The binder covered a stretch of helices and adjoining loops on a helix-turn-helix domain-containing protein from Komagataeibacter. It was a nanobody, and its residues are numbered sequentially along the chain rather than by an antibody scheme.

Target: MDIKPIRNDDDLDAAIAEVGRLMELNPERGSPDGDRLEVMADLVAAYEARHYPIGLPDPIDAILYRLEEKGMSRSQLCAEAGIAQSRLSDVLNRKRGLSMGMVRSFSRVLGLPADTLVQEYPVAAE

Starting nanobody: QVQLQESGGGLVQPGGSLRLSCAASGTGARLRVAGWYRQAPGKERELVASITSLSTTKYAESVEGRFTISRDNVKNTLYLQMNSLKPEDTAMYYCRDNRGFSWGQGTQVTVSS

Predicted starting complex, target first:
Amino acid sequence: MDIKPIRNDDDLDAAIAEVGRLMELNPERGSPDGDRLEVMADLVAAYEARHYPIGLPDPIDAILYRLEEKGMSRSQLCAEAGIAQSRLSDVLNRKRGLSMGMVRSFSRVLGLPADTLVQEYPVAAE
Amino acid sequence: QVQLQESGGGLVQPGGSLRLSCAASGTGARLRVAGWYRQAPGKERELVASITSLSTTKYAESVEGRFTISRDNVKNTLYLQMNSLKPEDTAMYYCRDNRGFSWGQGTQVTVSS
């Protein structure tokens, strides 16, 4: 397959299939197939970034995921972070944004990167 | 430069389970297109499972239904959950991303009674 721009989702699907095929060949880095894998994967990533943005996880989703992964209750998070349960509930339900104090506490308690927690994310409209 | 480190291998009885981890670190390291490969003694490395896009995973026929590949974007870590392990799954397991960096040391999985 020649290397072409990905213009639509059908092109994307074909490119993903080609990436999968190339991965099965397990090509050496710098070989023709290895170079093709790198380029095709980059084209897929570029299209996905424009049409299906990939970035750091949503901050609220990251918090909820880490609580589940650690088996930590919301009450335990409140106790360890020193915040009221109603404040945590408002934040997790996207009624209020994370404060910088919460960013620091959650980064420490949950081991989440601060750059994930400081992202802008949807909060309820006023 | 991206660095990949595999862990989680070990000795397990047939029918057992293991979960492998592949942590990515280094400048600009984001695991997007990546996979798990394995190499049994005297055999060539083979792709076992891969993530080829945001939502597409693929598995070798020999492990489908038993193994699950996943990615933790927060930890920038690729996982391979291996269930119902068989002696033929015995191999050194390696992770790799689409850039094909040199193979690391891998993590040994041994399935024996």

All structures and outcomes came from computational prediction, and none was measured. Each round modified the working design, the best one so far. At first this was the starting nanobody, which the model could not place reliably on the target.

## Round 1: R96I and F101Y

R96I and F101Y changed CDR3, where neither Arg96 nor Phe101 had dependable contacts. With both in place, the binder was predicted to underperform the working design. Its placement stayed uncertain, leaving the loss unexplained, and the pair was dropped.

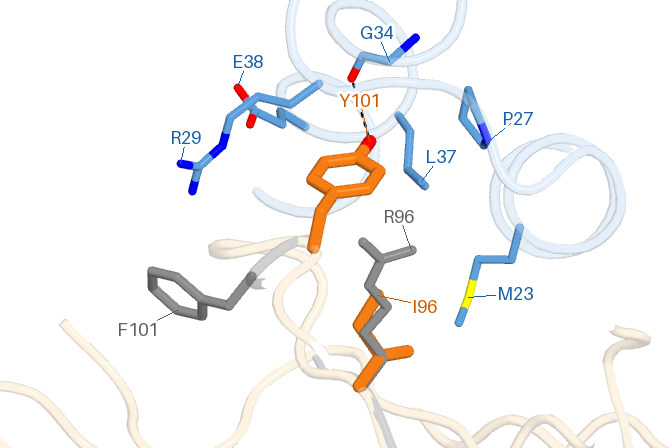
R96I and F101Y near target Met23, Pro27 and Leu37, with the old binder laid onto the new pose, old side chains gray, new ones orange and target residues blue. Only one of the repeated predictions is pictured each time, with dashes for its possible hydrogen bonds; the text follows the consensus of the predictions, so the two can differ.

## Round 2: G100P

G100P put a rigid proline in place of CDR3's flexible Gly100, which had no established partner. Introduced into the working design, it produced no net change in predicted binding. The pose remained unresolved, and glycine stayed.

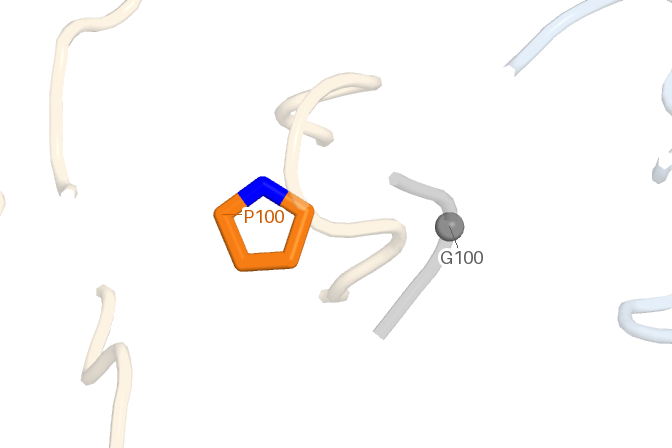
G100P, with the old binder laid onto the new pose and no target residue close enough to draw.

## Round 3: T52R and G100D

T52R in CDR2 and G100D in CDR3 added opposite charges at positions without known contacts. With these in place, the modelled binder appeared to match the working design. No reliable pose emerged, and neither was kept.

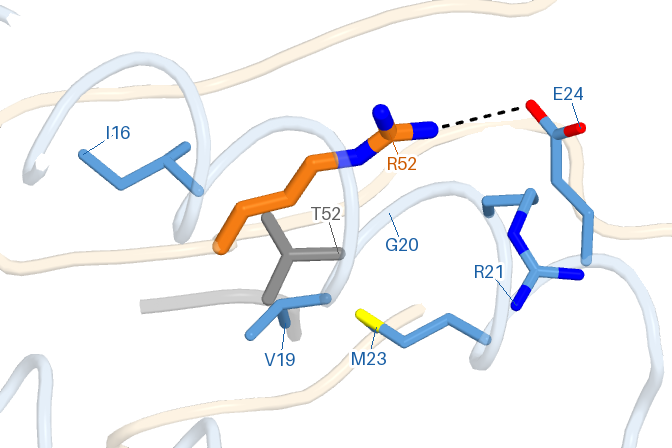
T52R near target Ile16, Val19, Gly20 and Met23.

## Round 4: F101W

F101W enlarged the aromatic side chain of CDR3's Phe101, whose contacts were undefined. With tryptophan in place, the binder was predicted to perform about as well as the working design. The extra surface did not settle the pose, so phenylalanine remained.

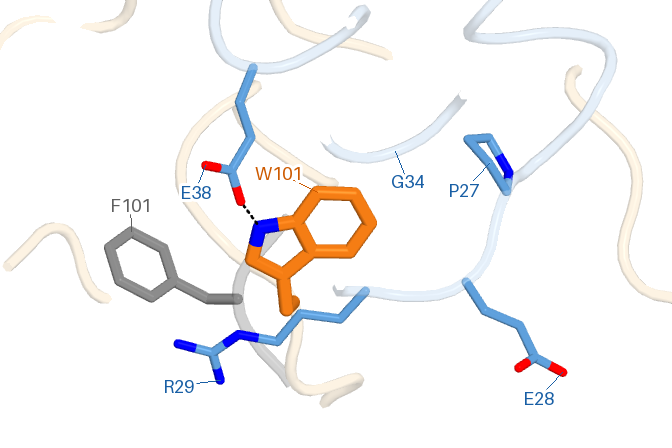
F101W near target Pro27, Arg29 and Glu38, with the old binder laid onto the new pose.

## Round 5: R96T

R96T shortened and neutralized Arg96 in CDR3, still without an identifiable partner. The substitution left computed binding essentially unchanged. Threonine made no consistent contact with the target and was not adopted.

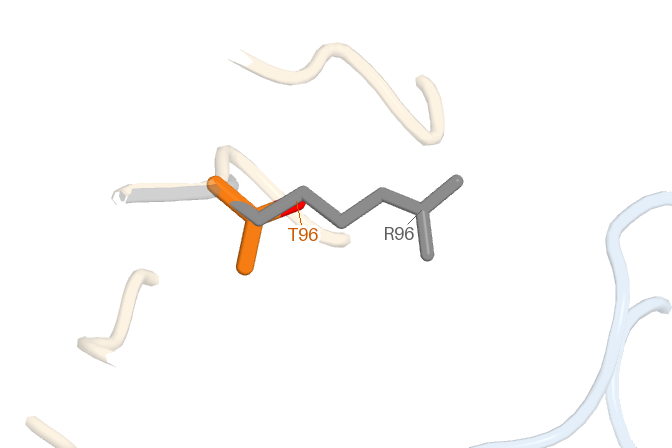
R96T, with the old binder laid onto the new pose and no target residue within drawing range.

## Round 6: L54V

L54V trimmed CDR2's Leu54, for which no contacts could be assigned. With valine in place, the binder appeared level with the working design in the prediction. Its position was still doubtful, and leucine was retained.

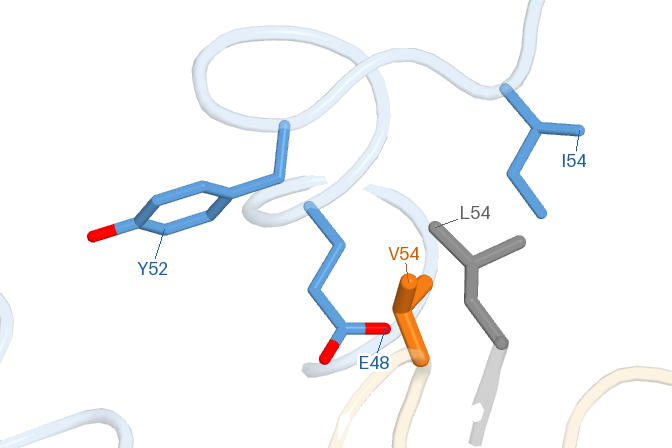
L54V near target Glu48, Tyr52 and Ile54.

## Round 7: N98S

N98S put a smaller polar residue at CDR3's Asn98, which had no dependable contacts. With it in place, the binder was predicted to match the working design. The pose was again too uncertain to interpret, and the starting sequence stood.

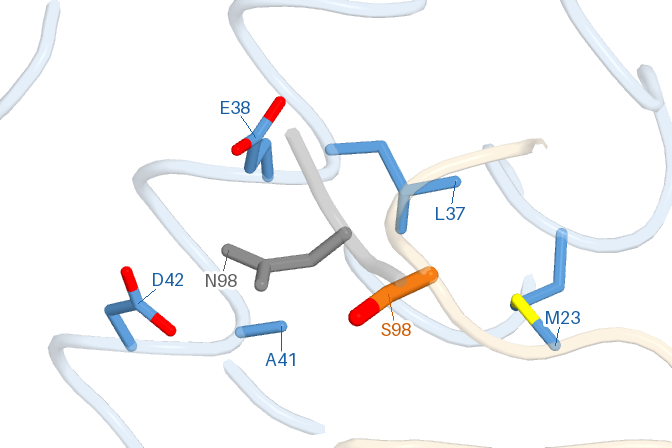
N98S near target Met23, Leu37 and Ala41.

## Round 8: V33F and T52V

V33F added an aromatic ring to CDR1, and T52V removed a hydroxyl from CDR2; neither old residue had established contacts. Together they produced a gain in predicted binding and became part of the working design.

The binder now had a defined pose. Its Phe33 rested against target Val19, Ala41 and Val44, and its Val52 against target Ile16 and Val19. Burying this hydrophobic patch probably anchored it, though the round could not divide the credit.

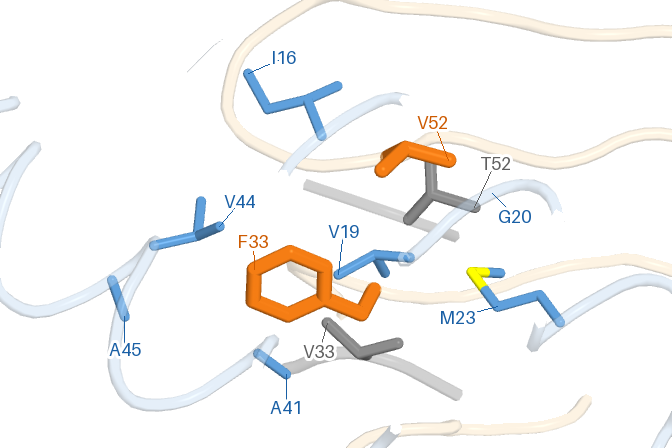
V33F and T52V among target Ile16, Val19, Ala41 and Val44.

## Round 9: S53R

S53R replaced CDR2's Ser53, which lay against target Ile16 and hydrogen-bonded to target Glu48. With arginine in place, the modelled binder appeared to underperform the working design. The pose became unreliable again, perhaps because arginine was too large for the site despite the acidic neighbor. Serine stayed.

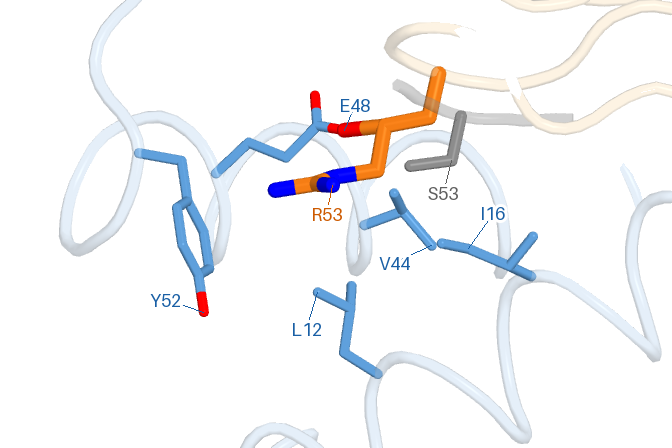
S53R near target Ile16, Glu48 and Tyr52.

## Round 10: G100E

G100E altered CDR3's Gly100, whose backbone hydrogen-bonded to target Arg29. With glutamate in place, the binder was predicted to outperform the working design by a wide margin, and the substitution was carried forward.

Glu100 kept the same backbone bond. In CDR2, Val52 gained contact with target Met23, while Leu54 met target Tyr52 and made a backbone hydrogen bond to target Glu48, which Ser53 released. A negative charge near Arg29 may have helped, but no salt bridge appeared, and the contacts did not explain so large a gain. The earlier proline and aspartate, tried without a settled pose, offered little comparison.

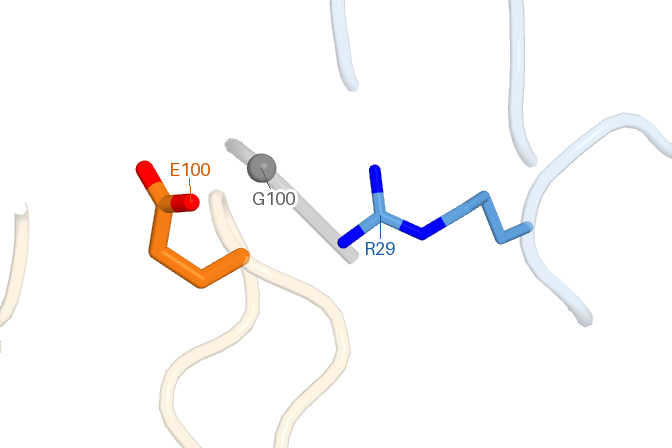
G100E beside target Arg29.

## Round 11: R30A and G35S

R30A and G35S changed CDR1, where Arg30 formed a salt bridge with target Asp115 and Gly35 grazed target Met23. Introduced into the working design, they produced no net change in predicted binding and were not kept.

Ala30 made no lasting contact, and Ser35 still only brushed Met23. The binder's Arg32 gained target Ala45, while its Leu47 and Val52 lost Met23 and its Arg96 lost a hydrogen bond to target Pro27. The salt bridge seemed dispensable, unless other changes offset its loss.

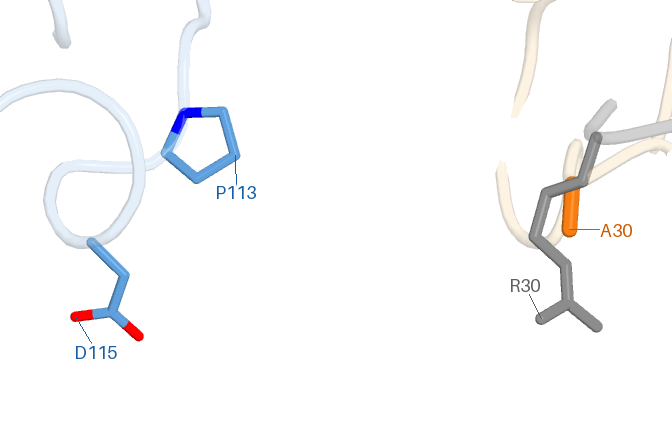
R30A near target Pro113 and Asp115.

## Round 12: T27K and V52I

T27K changed a CDR1 residue with no persistent contact, while V52I lengthened CDR2's Val52, which touched target Ile16, Gly20 and Met23. With both in place, the modelled binder appeared to match the working design, which was left unchanged.

Lys27 also found no partner. Ile52 covered target Ile16, Val19 and Gly20, with some reshuffling of neighboring CDR2 contacts. The patch apparently accepted either branched hydrophobic residue.

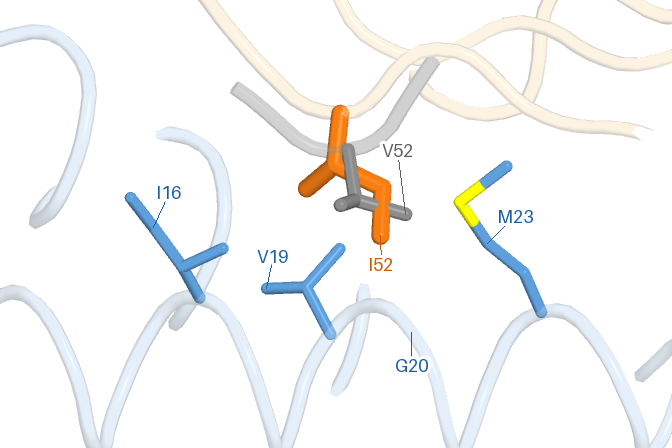
V52I near target Ile16, Val19, Gly20 and Met23, with the old binder laid onto the new pose.

## Round 13: R32K and G35K

R32K and G35K put lysines into CDR1, where Arg32 was salt-bridged to target Glu48 and Gly35 lightly touched target Met23. With these in place, the binder was predicted to fall far below the working design, and both were discarded.

Lys32 held no steady contact. Lys35 pressed against Met23 and hydrogen-bonded to its backbone, while the binder's framework Tyr37 lost its own bond there and its contact with target Asn26. The broken salt bridge, crowding at position 35, or both could have been responsible.

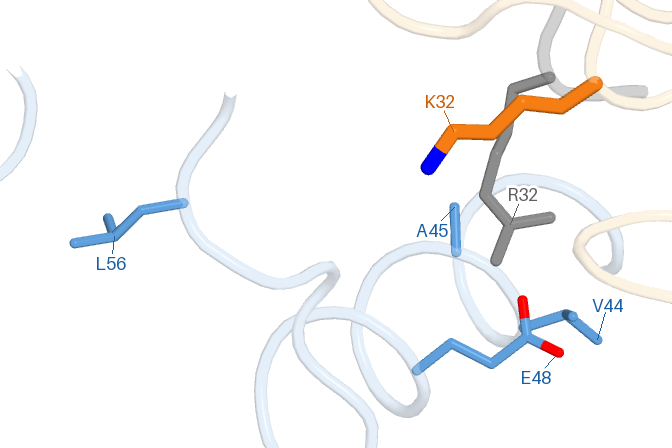
R32K near target Val44, Ala45 and Glu48.

## Round 14: S50L

S50L replaced CDR2's Ser50, which only just reached target Met23. Introduced into the working design, it produced a gain in computed binding and was retained.

Leu50 packed against Met23, plausibly burying the methionine better than a small polar residue could. The binder's Phe33 also gained Met23 as Leu47 lost it, and Ser53 recovered its hydrogen bond to target Glu48.

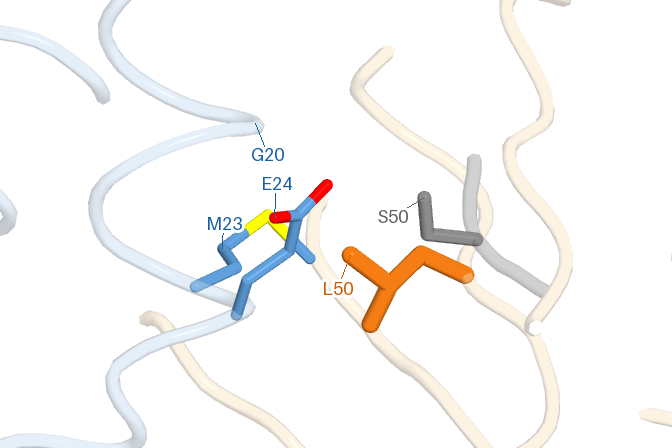
S50L near target Gly20, Met23 and Glu24.

## Round 15: T56V and T57Y

T56V and T57Y changed CDR2, where Thr56 lay against target Ile16 and Thr57 had no stable contact. With both in place, the modelled binder appeared to underperform the working design, so the threonines stayed.

Val56 still touched Ile16, and Tyr57 found no partner. The binder's Arg30 lost target Pro113 and its Phe33 gained target Ala45, shifts that did not clearly account for the decline.

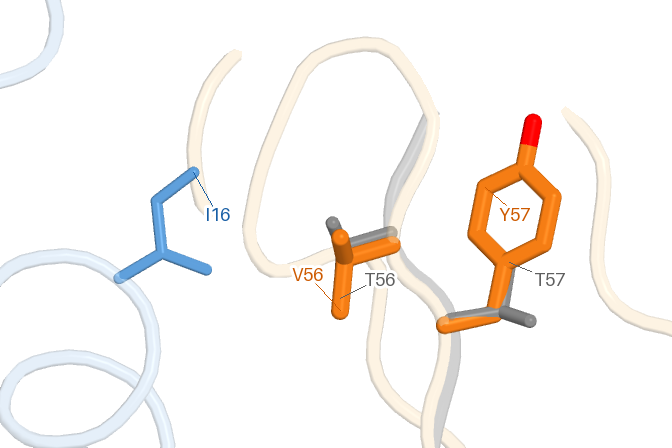
T56V and T57Y near target Ile16.

## Round 16: F33W

F33W enlarged CDR1's Phe33, which sat against target Val19, Met23, Ala41 and Val44. With tryptophan in place, the binder was predicted to underperform the working design by a large margin, and phenylalanine was kept.

Trp33 touched the same residues, but the binder's Arg30 and Arg99 lost their packing against target Pro113 and Asp42, respectively. The larger ring may have fitted poorly and disturbed the surrounding interface.

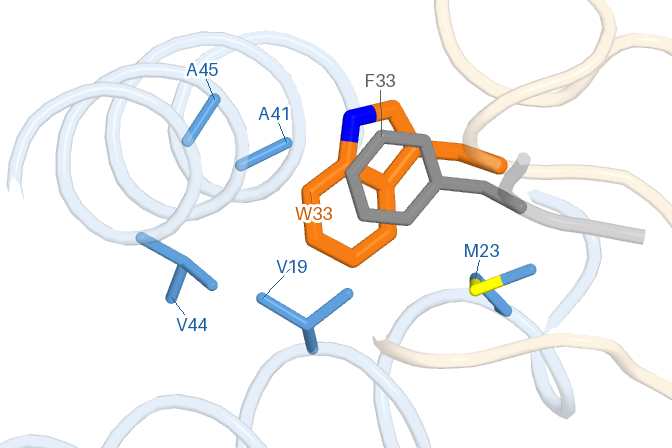
F33W among target Val19, Met23, Ala41 and Val44.

## Round 17: V52T

V52T restored the original threonine in CDR2, where Val52 contacted target Ile16, Val19, Gly20 and Met23. The reversion produced a loss in predicted binding and was not adopted.

Thr52 kept only Gly20, and the binder's framework Asn73 lost target Gly55 and Pro57. Because threonine and valine are similar in size, the hydroxyl was the likely problem on this nonpolar surface. This isolated a contribution from Val52 that round 8 could not.

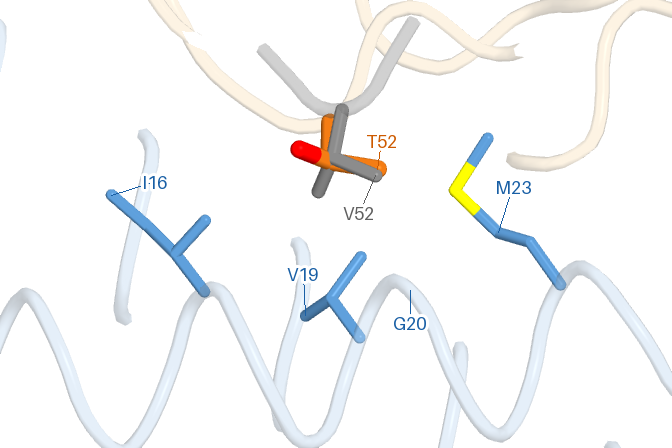
V52T near target Ile16, Val19, Gly20 and Met23.

## The resulting design

The best design overall carried V33F, S50L, T52V and G100E. It was predicted to bind far better than the starting nanobody, with moderate confidence in the modelled interface.

Final nanobody: QVQLQESGGGLVQPGGSLRLSCAASGTGARLRFAGWYRQAPGKERELVALIVSLSTTKYAESVEGRFTISRDNVKNTLYLQMNSLKPEDTAMYYCRDNREFSWGQGTQVTVSS

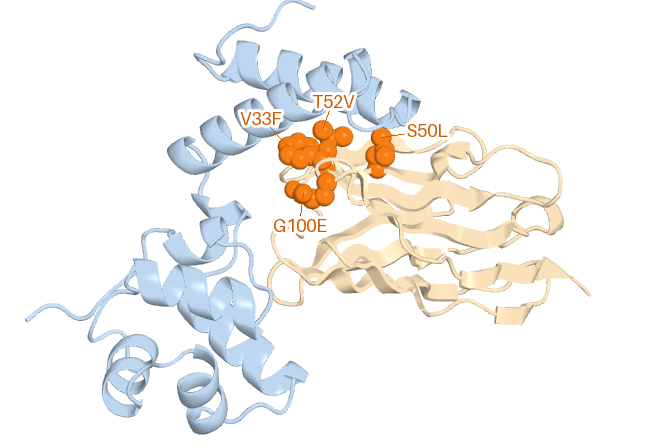
The final complex, with the target pale blue, the binder pale orange and side chains that differ from the start as orange spheres.

## What the target favored

The predictions favored close-fitting hydrophobic side chains over target Ile16, Val19, Gly20, Met23, Ala41 and Val44. On the binder, that meant phenylalanine at 33, leucine at 50, and valine or possibly isoleucine at 52. They also strongly favored glutamate at binder position 100, beside target Arg29, for reasons that remained unclear.

Polar contacts surrounded this core in the model. The binder's Arg32 and Ser53 engaged target Glu48, its Lys58 paired with Glu24, and its Arg99 paired with Glu38 and Asp42. Binder Phe101 lay against target Glu28, Arg29, Gly34, Leu37 and Glu38, and framework Tyr37 and Trp103 met target Asn26. Most of these contacts were never tested individually in a settled pose.

The predictions argued against tryptophan at binder position 33, threonine at 52 and arginine at 53, and against the combinations R32K with G35K and T56V with T57Y. They favored a nonpolar center filled without crowding, small residues at 35 and 53, and basic side chains facing the target's acidic rim.